# Sequence edits at a nanobody interface with a NUDIX hydrolase

Target, a NUDIX hydrolase: MLILIAGPYRSGTNDDPALIAQNMHQMEEVALAVYRKGHMPVCGEWTALPLIKTAGSTQLGDAIFNELFHPAAVRLIDHCDGVLRVGGPSSGADEMMREAERKGKLRFWALDEITNRILTAPTD

Starting nanobody binder, numbered sequentially: QLQLQESGPGLVKPSETLSLTCTVSGGPVLDENSFWGWIRQPPGKGLEWIGHIYFSRSTFYNPSLENRVTISVDTSKNQFSLKLSSVTAADTAVYYCARNDLVRANPGYFDYRGQGTLVTVSS

All structures and effects of edits were inferred from computational predictions, not measured.

## CDR2 and the neighbouring loops

The first candidate combined Tyr54His and Ser56Arg in the binder's CDR2, and its predicted binding outlook was strongly negative relative to the start. Tyr54 had packed against target helix residues His25, Gln26 and Glu29 and hydrogen-bonded to Gln26, while binder Ser56 had hydrogen-bonded to Glu29. The variant could not be placed reliably. A smaller ring, a bulky arginine or both may have spoiled the fit.

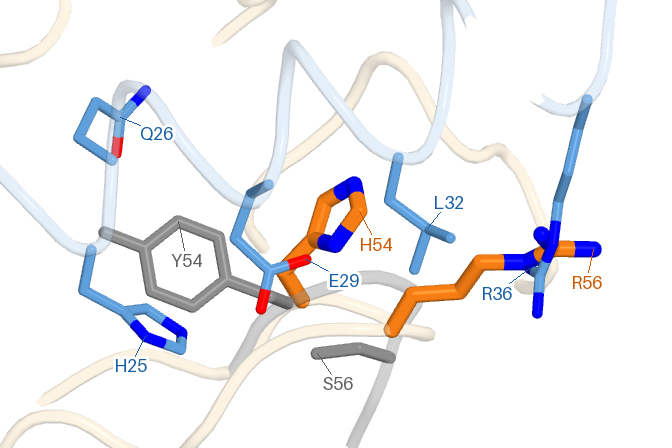
Tyr54His and Ser56Arg overlaid on the earlier pose near target His25, Gln26 and Glu29, with old side chains gray, new ones orange and target residues blue. In every panel, a dashed line is a polar contact in that particular model; the description keeps to bonds found in a majority of the models.

Phe60Arg in CDR2 with Arg104Tyr in CDR3 made predicted binding much weaker. Phe60 had rested against target Gln22 and His25, whereas Arg104 had only grazed target Gly87, Trp109, Ala110 and Glu113. No dependable complex emerged, and neither edit could be singled out.

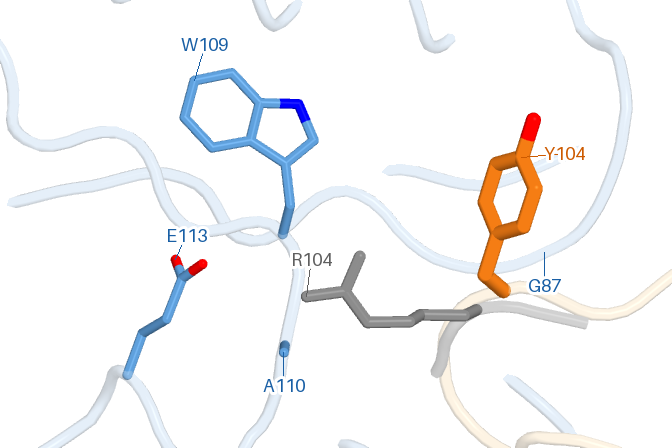
Arg104Tyr beside target Gly87, Trp109, Ala110 and Glu113.

The candidate carrying Phe35Val in CDR1 and Phe60Val was predicted to be affinity-enhancing and became the current lead. Val35 gave up a marginal contact with target Gln26, while Val60 kept the packing against target Gln22 and His25. Binder Ser58 exchanged packing for a hydrogen bond to His25, and further hydrogen bonds linked binder Asn33 to target Asp112 and the binder's Tyr61 backbone to Gln22. Smaller side chains may have let the loops settle differently, although the two contributions were not separated.

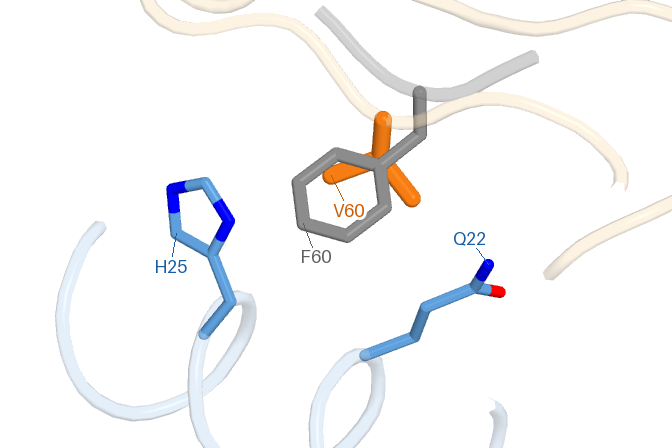
Phe60Val beside target Gln22 and His25.

The variant with Asn33Leu in CDR1 and Gly108Tyr in CDR3 was expected to bind far more weakly than the current lead. It yielded no trustworthy structure. Leucine's side chain could not replace the hydrogen bond to target Asp112. Gly108 had made no lasting target contact, but tyrosine there may have strained the loop.

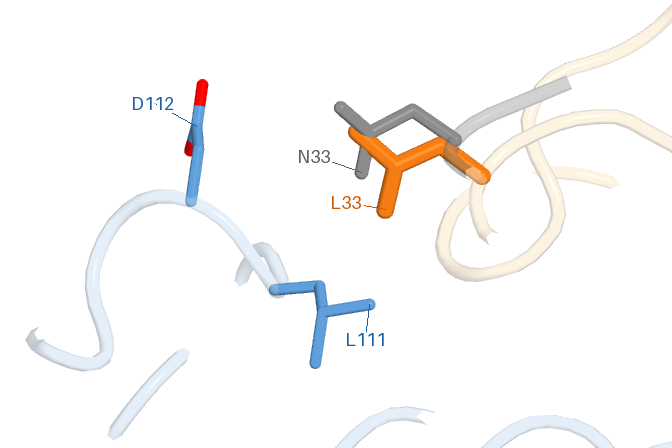
Asn33Leu beside target Leu111 and Asp112.

When Asn106Pro alone was introduced into CDR3, modelled binding weakened sharply. Asn106 had only brushed target Gly88, so its contacts did not explain why the variant lacked a reliable placement. Proline restricts the backbone and may have been incompatible with the loop as it then stood.

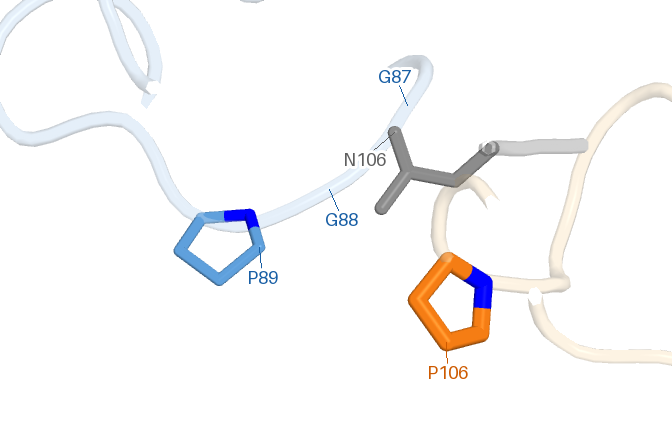
Asn106Pro overlaid on the earlier pose near target Gly87, Gly88 and Pro89.

Val60Gln left the predicted interaction about as strong and was not carried forward. Glutamine lay against target Gln22 and His25, as valine had. The binder's Ala105 backbone gained a hydrogen bond to target Gln26, while binder Tyr54, Tyr61 and Pro63 each lost a contact, with target Gln26, Gln22 and Leu19 respectively. Position 60 apparently tolerated a polar, uncharged side chain.

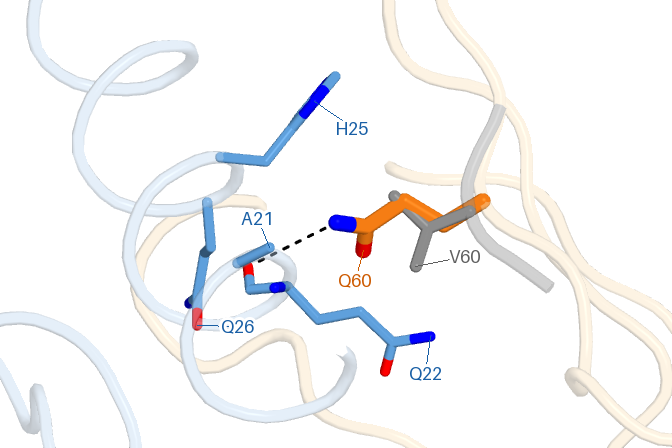
Val60Gln beside target Ala21, Gln22, His25 and Gln26.

## Contacts around target Gln26

Ala105Gly in CDR3 had a positive predicted binding outlook and joined the current lead. Alanine had scarcely reached target Gln26 and Gly87, whereas glycine hydrogen-bonded to Gln26 through its backbone. Binder Glu32 gained a salt bridge to target Lys37 and packing against target Leu111, and binder Pro107 met target Gln22. In exchange, binder Asn33 lost its bond to target Asp112, and binder Tyr54 its bond and packing with Gln26. Removing the methyl group plausibly let CDR3 fit the helix more closely.

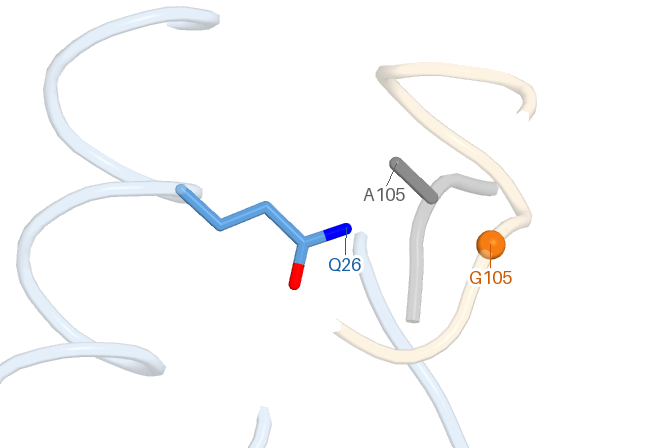
Ala105Gly beside target Gln26.

Leu30Asn in CDR1 with Leu102Ile in CDR3 made computed binding far weaker, leaving no credible bound arrangement. Leu30 had no persistent target contact, but Leu102 had packed against target Val30 and made a backbone hydrogen bond to target Gln26. Isoleucine branches nearer the backbone and may have disturbed that geometry, though an indirect effect of Leu30Asn remained possible.

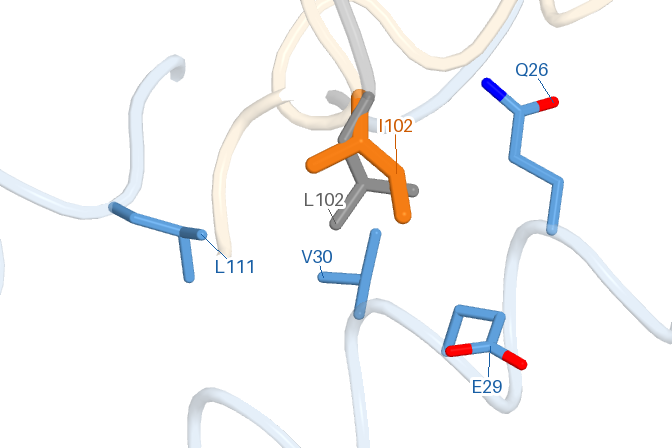
Leu102Ile overlaid on the earlier pose near target Gln26, Glu29, Val30 and Leu111.

Gly105Ser was classed as affinity-lowering in the predictions. Serine kept the backbone hydrogen bond to target Gln26, which also gained contacts with binder Tyr54 and Leu102. However, binder framework residue Trp49 lost its packing against target Gln22, as did binder Val60 against target His25. Glycine had now outperformed both alanine and serine, suggesting that flexibility or minimal bulk mattered beyond the hydrogen bond itself.

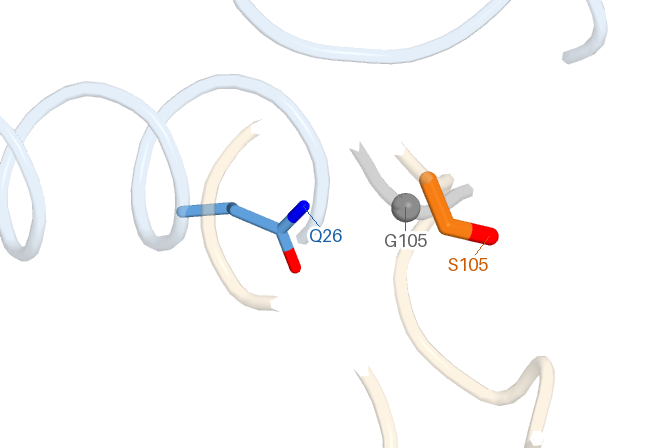
Gly105Ser beside target Gln26.

The candidate pairing Tyr54Phe with Gly105Ala was expected to bind much more weakly than the current lead. Phenylalanine preserved the packing against target His25 and Glu29, but alanine lost the backbone bond to target Gln26. Binder Pro107 ceased packing against target Gln22 and Gln26, and binder Glu32 against target Leu111, although binder Asn33 regained its bond to target Asp112. Reversing the favourable glycine edit probably contributed, while the cost of removing the tyrosine hydroxyl was unresolved.

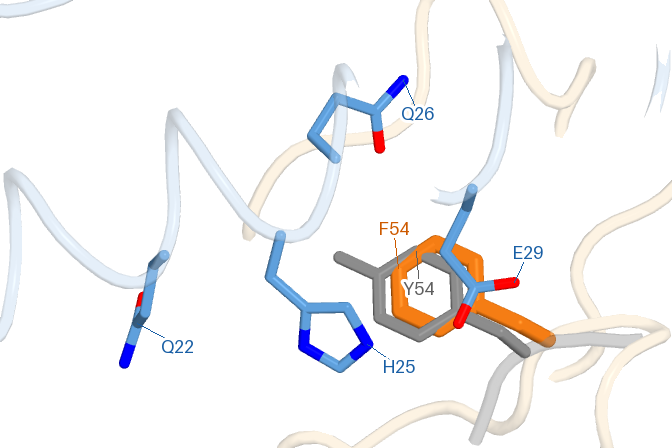
Tyr54Phe beside target Gln22, His25, Gln26 and Glu29.

When Leu102Tyr was introduced, predicted binding fell steeply, and the binder could no longer be positioned with confidence. The space beside target Val30 may have suited leucine but not a long aromatic side chain with a polar tip. Crowding there could also have disrupted the backbone bond to target Gln26.

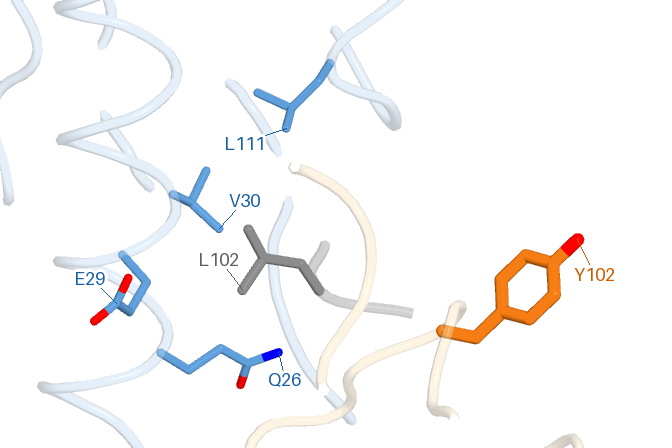
Leu102Tyr overlaid on the earlier pose near target Gln26, Glu29, Val30 and Leu111.

## CDR3 at the target's Val86–Gly88 loop

Together, Asn100Gly and Asn106Pro strengthened the modelled interaction, and both entered the current lead. Position 100 made no stable target contact before or after. Proline packed against target Gly88, which asparagine had only skimmed, while binder Glu32 lost its packing against target Leu111. Asn106Pro had been highly unfavourable earlier, so its effect appeared to depend on context. Gly100, Gly105 or both may have given the binder loop enough freedom to accommodate it.

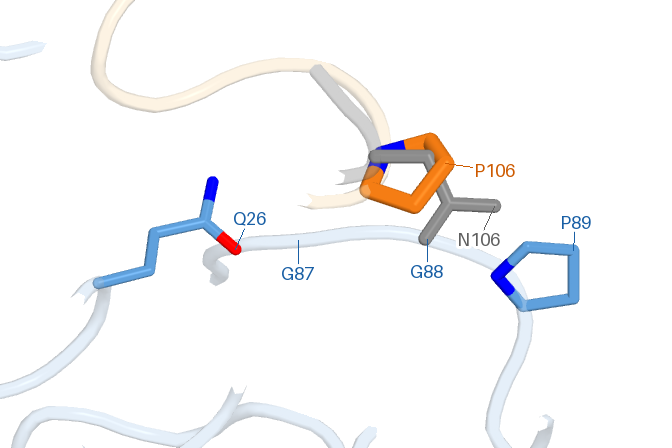
Asn106Pro beside target Gln26, Gly87, Gly88 and Pro89.

For Val103Ser, the predicted binding outlook was negative. Valine had sat against hydrophobic target residues Val30, Val86 and Leu111, with a backbone-to-backbone hydrogen bond to target Gly87. Serine kept all but the Val30 contact and added a hydrogen bond to the Leu111 backbone. Binder Leu102 gained packing against Leu111 but lost its bond to target Gln26, and binder Val60 lost its packing against target His25. The new polar contact apparently did not compensate for poorer hydrophobic filling.

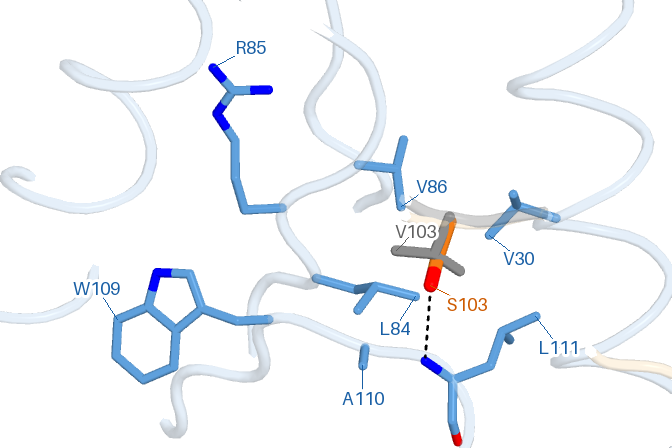
Val103Ser among target residues including Val30, Val86 and Leu111.

Ser58His in CDR2 with Val103Met made predicted binding much weaker. Histidine replaced the hydrogen bond to target His25 with packing. Methionine retained valine's contacts and also reached target Ala110, yet binder Val60 no longer packed against target Gln22 or His25, nor binder Pro106 against target Gly88. Either larger side chain could have held other parts of the binder away.

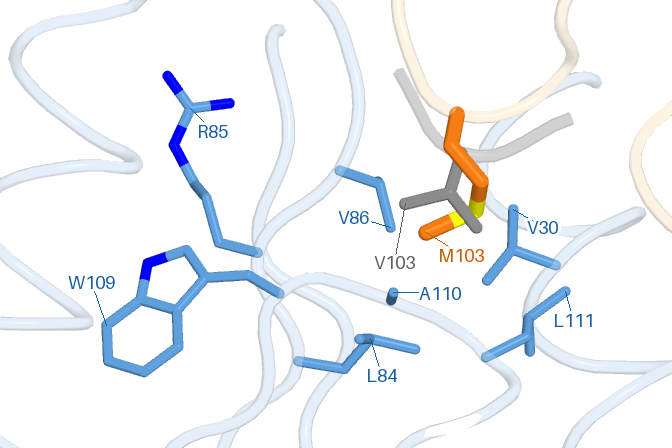
Val103Met among target residues including Val30, Val86, Ala110 and Leu111.

## The target helix from Gln22 to Glu29

The candidate with Ser58Gly and the CDR3 edit Pro107Val was predicted to be strongly affinity-lowering and gave no reliable complex. Glycine removed the hydroxyl available to bond with target His25, and valine replaced a rigid ring that had rested on target Gln22 and Gln26. Either loss may have loosened the hold on this helix.

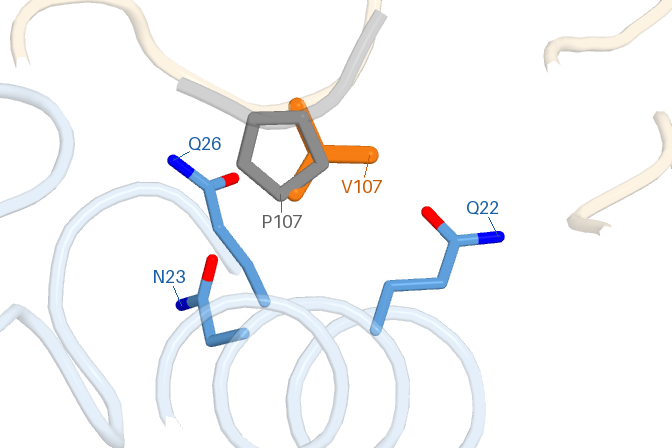
Pro107Val beside target Gln22, Asn23 and Gln26.

The variant combining Tyr54Lys and Ser56Arg was expected to bind far more weakly than the current lead, and its placement was uncertain. Tyr54 had packed against target His25 and Glu29, and Ser56 had hydrogen-bonded to Glu29. Despite that glutamate's negative charge, two long, positive side chains seemed a poor substitute for a ring and a short hydroxyl. Both candidates with Ser56Arg fared badly, but both also replaced Tyr54.

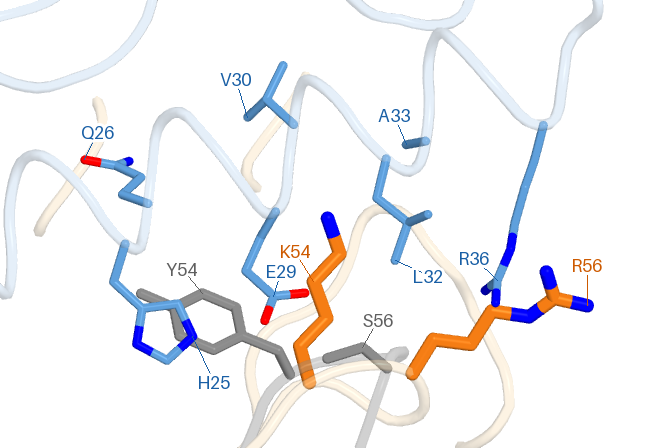
Tyr54Lys and Ser56Arg overlaid on the earlier pose near target His25, Gln26, Glu29 and Arg36.

## The complete interface

The best design carried Phe35Val, Phe60Val, Asn100Gly, Ala105Gly and Asn106Pro. Its interface was modelled with confidence, and its predicted binding was far better than that of the start.

Final binder sequence: QLQLQESGPGLVKPSETLSLTCTVSGGPVLDENSVWGWIRQPPGKGLEWIGHIYFSRSTVYNPSLENRVTISVDTSKNQFSLKLSSVTAADTAVYYCARGDLVRGPPGYFDYRGQGTLVTVSS

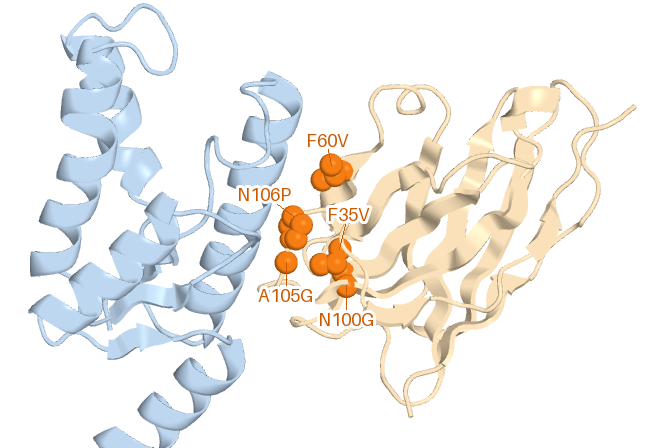
The final complex, with the target pale blue, the binder pale orange and side chains that differ from the start as orange spheres.

The predictions favoured a binder whose CDR3 bridged the target helix and the Val86–Gly88 loop. This meant leucine at 102 against target Val30, a compact hydrophobic valine at 103 against target Val30, Val86 and Leu111, and glycine at 105. The backbones of these three residues supplied hydrogen bonds to target Gln26 and Gly87. Binder Pro107 added helix packing, while Pro106 was favoured only in a loop that also carried Gly100 and Gly105.

In CDR2, the favoured arrangement was an aromatic ring at 54, small hydroxyl side chains at 56 and 58 for target Glu29 and His25, and an uncharged valine or glutamine at 60. Binder Trp49 against target Gln22 and the salt bridge from binder Glu32 to target Lys37 completed the interface. The predictions disfavoured alanine or serine at 105, tyrosine at 102 and serine at 103. Positive charges in CDR2 and extra bulk at 58 and 103 also appeared unfavourable, though that evidence came only from paired edits.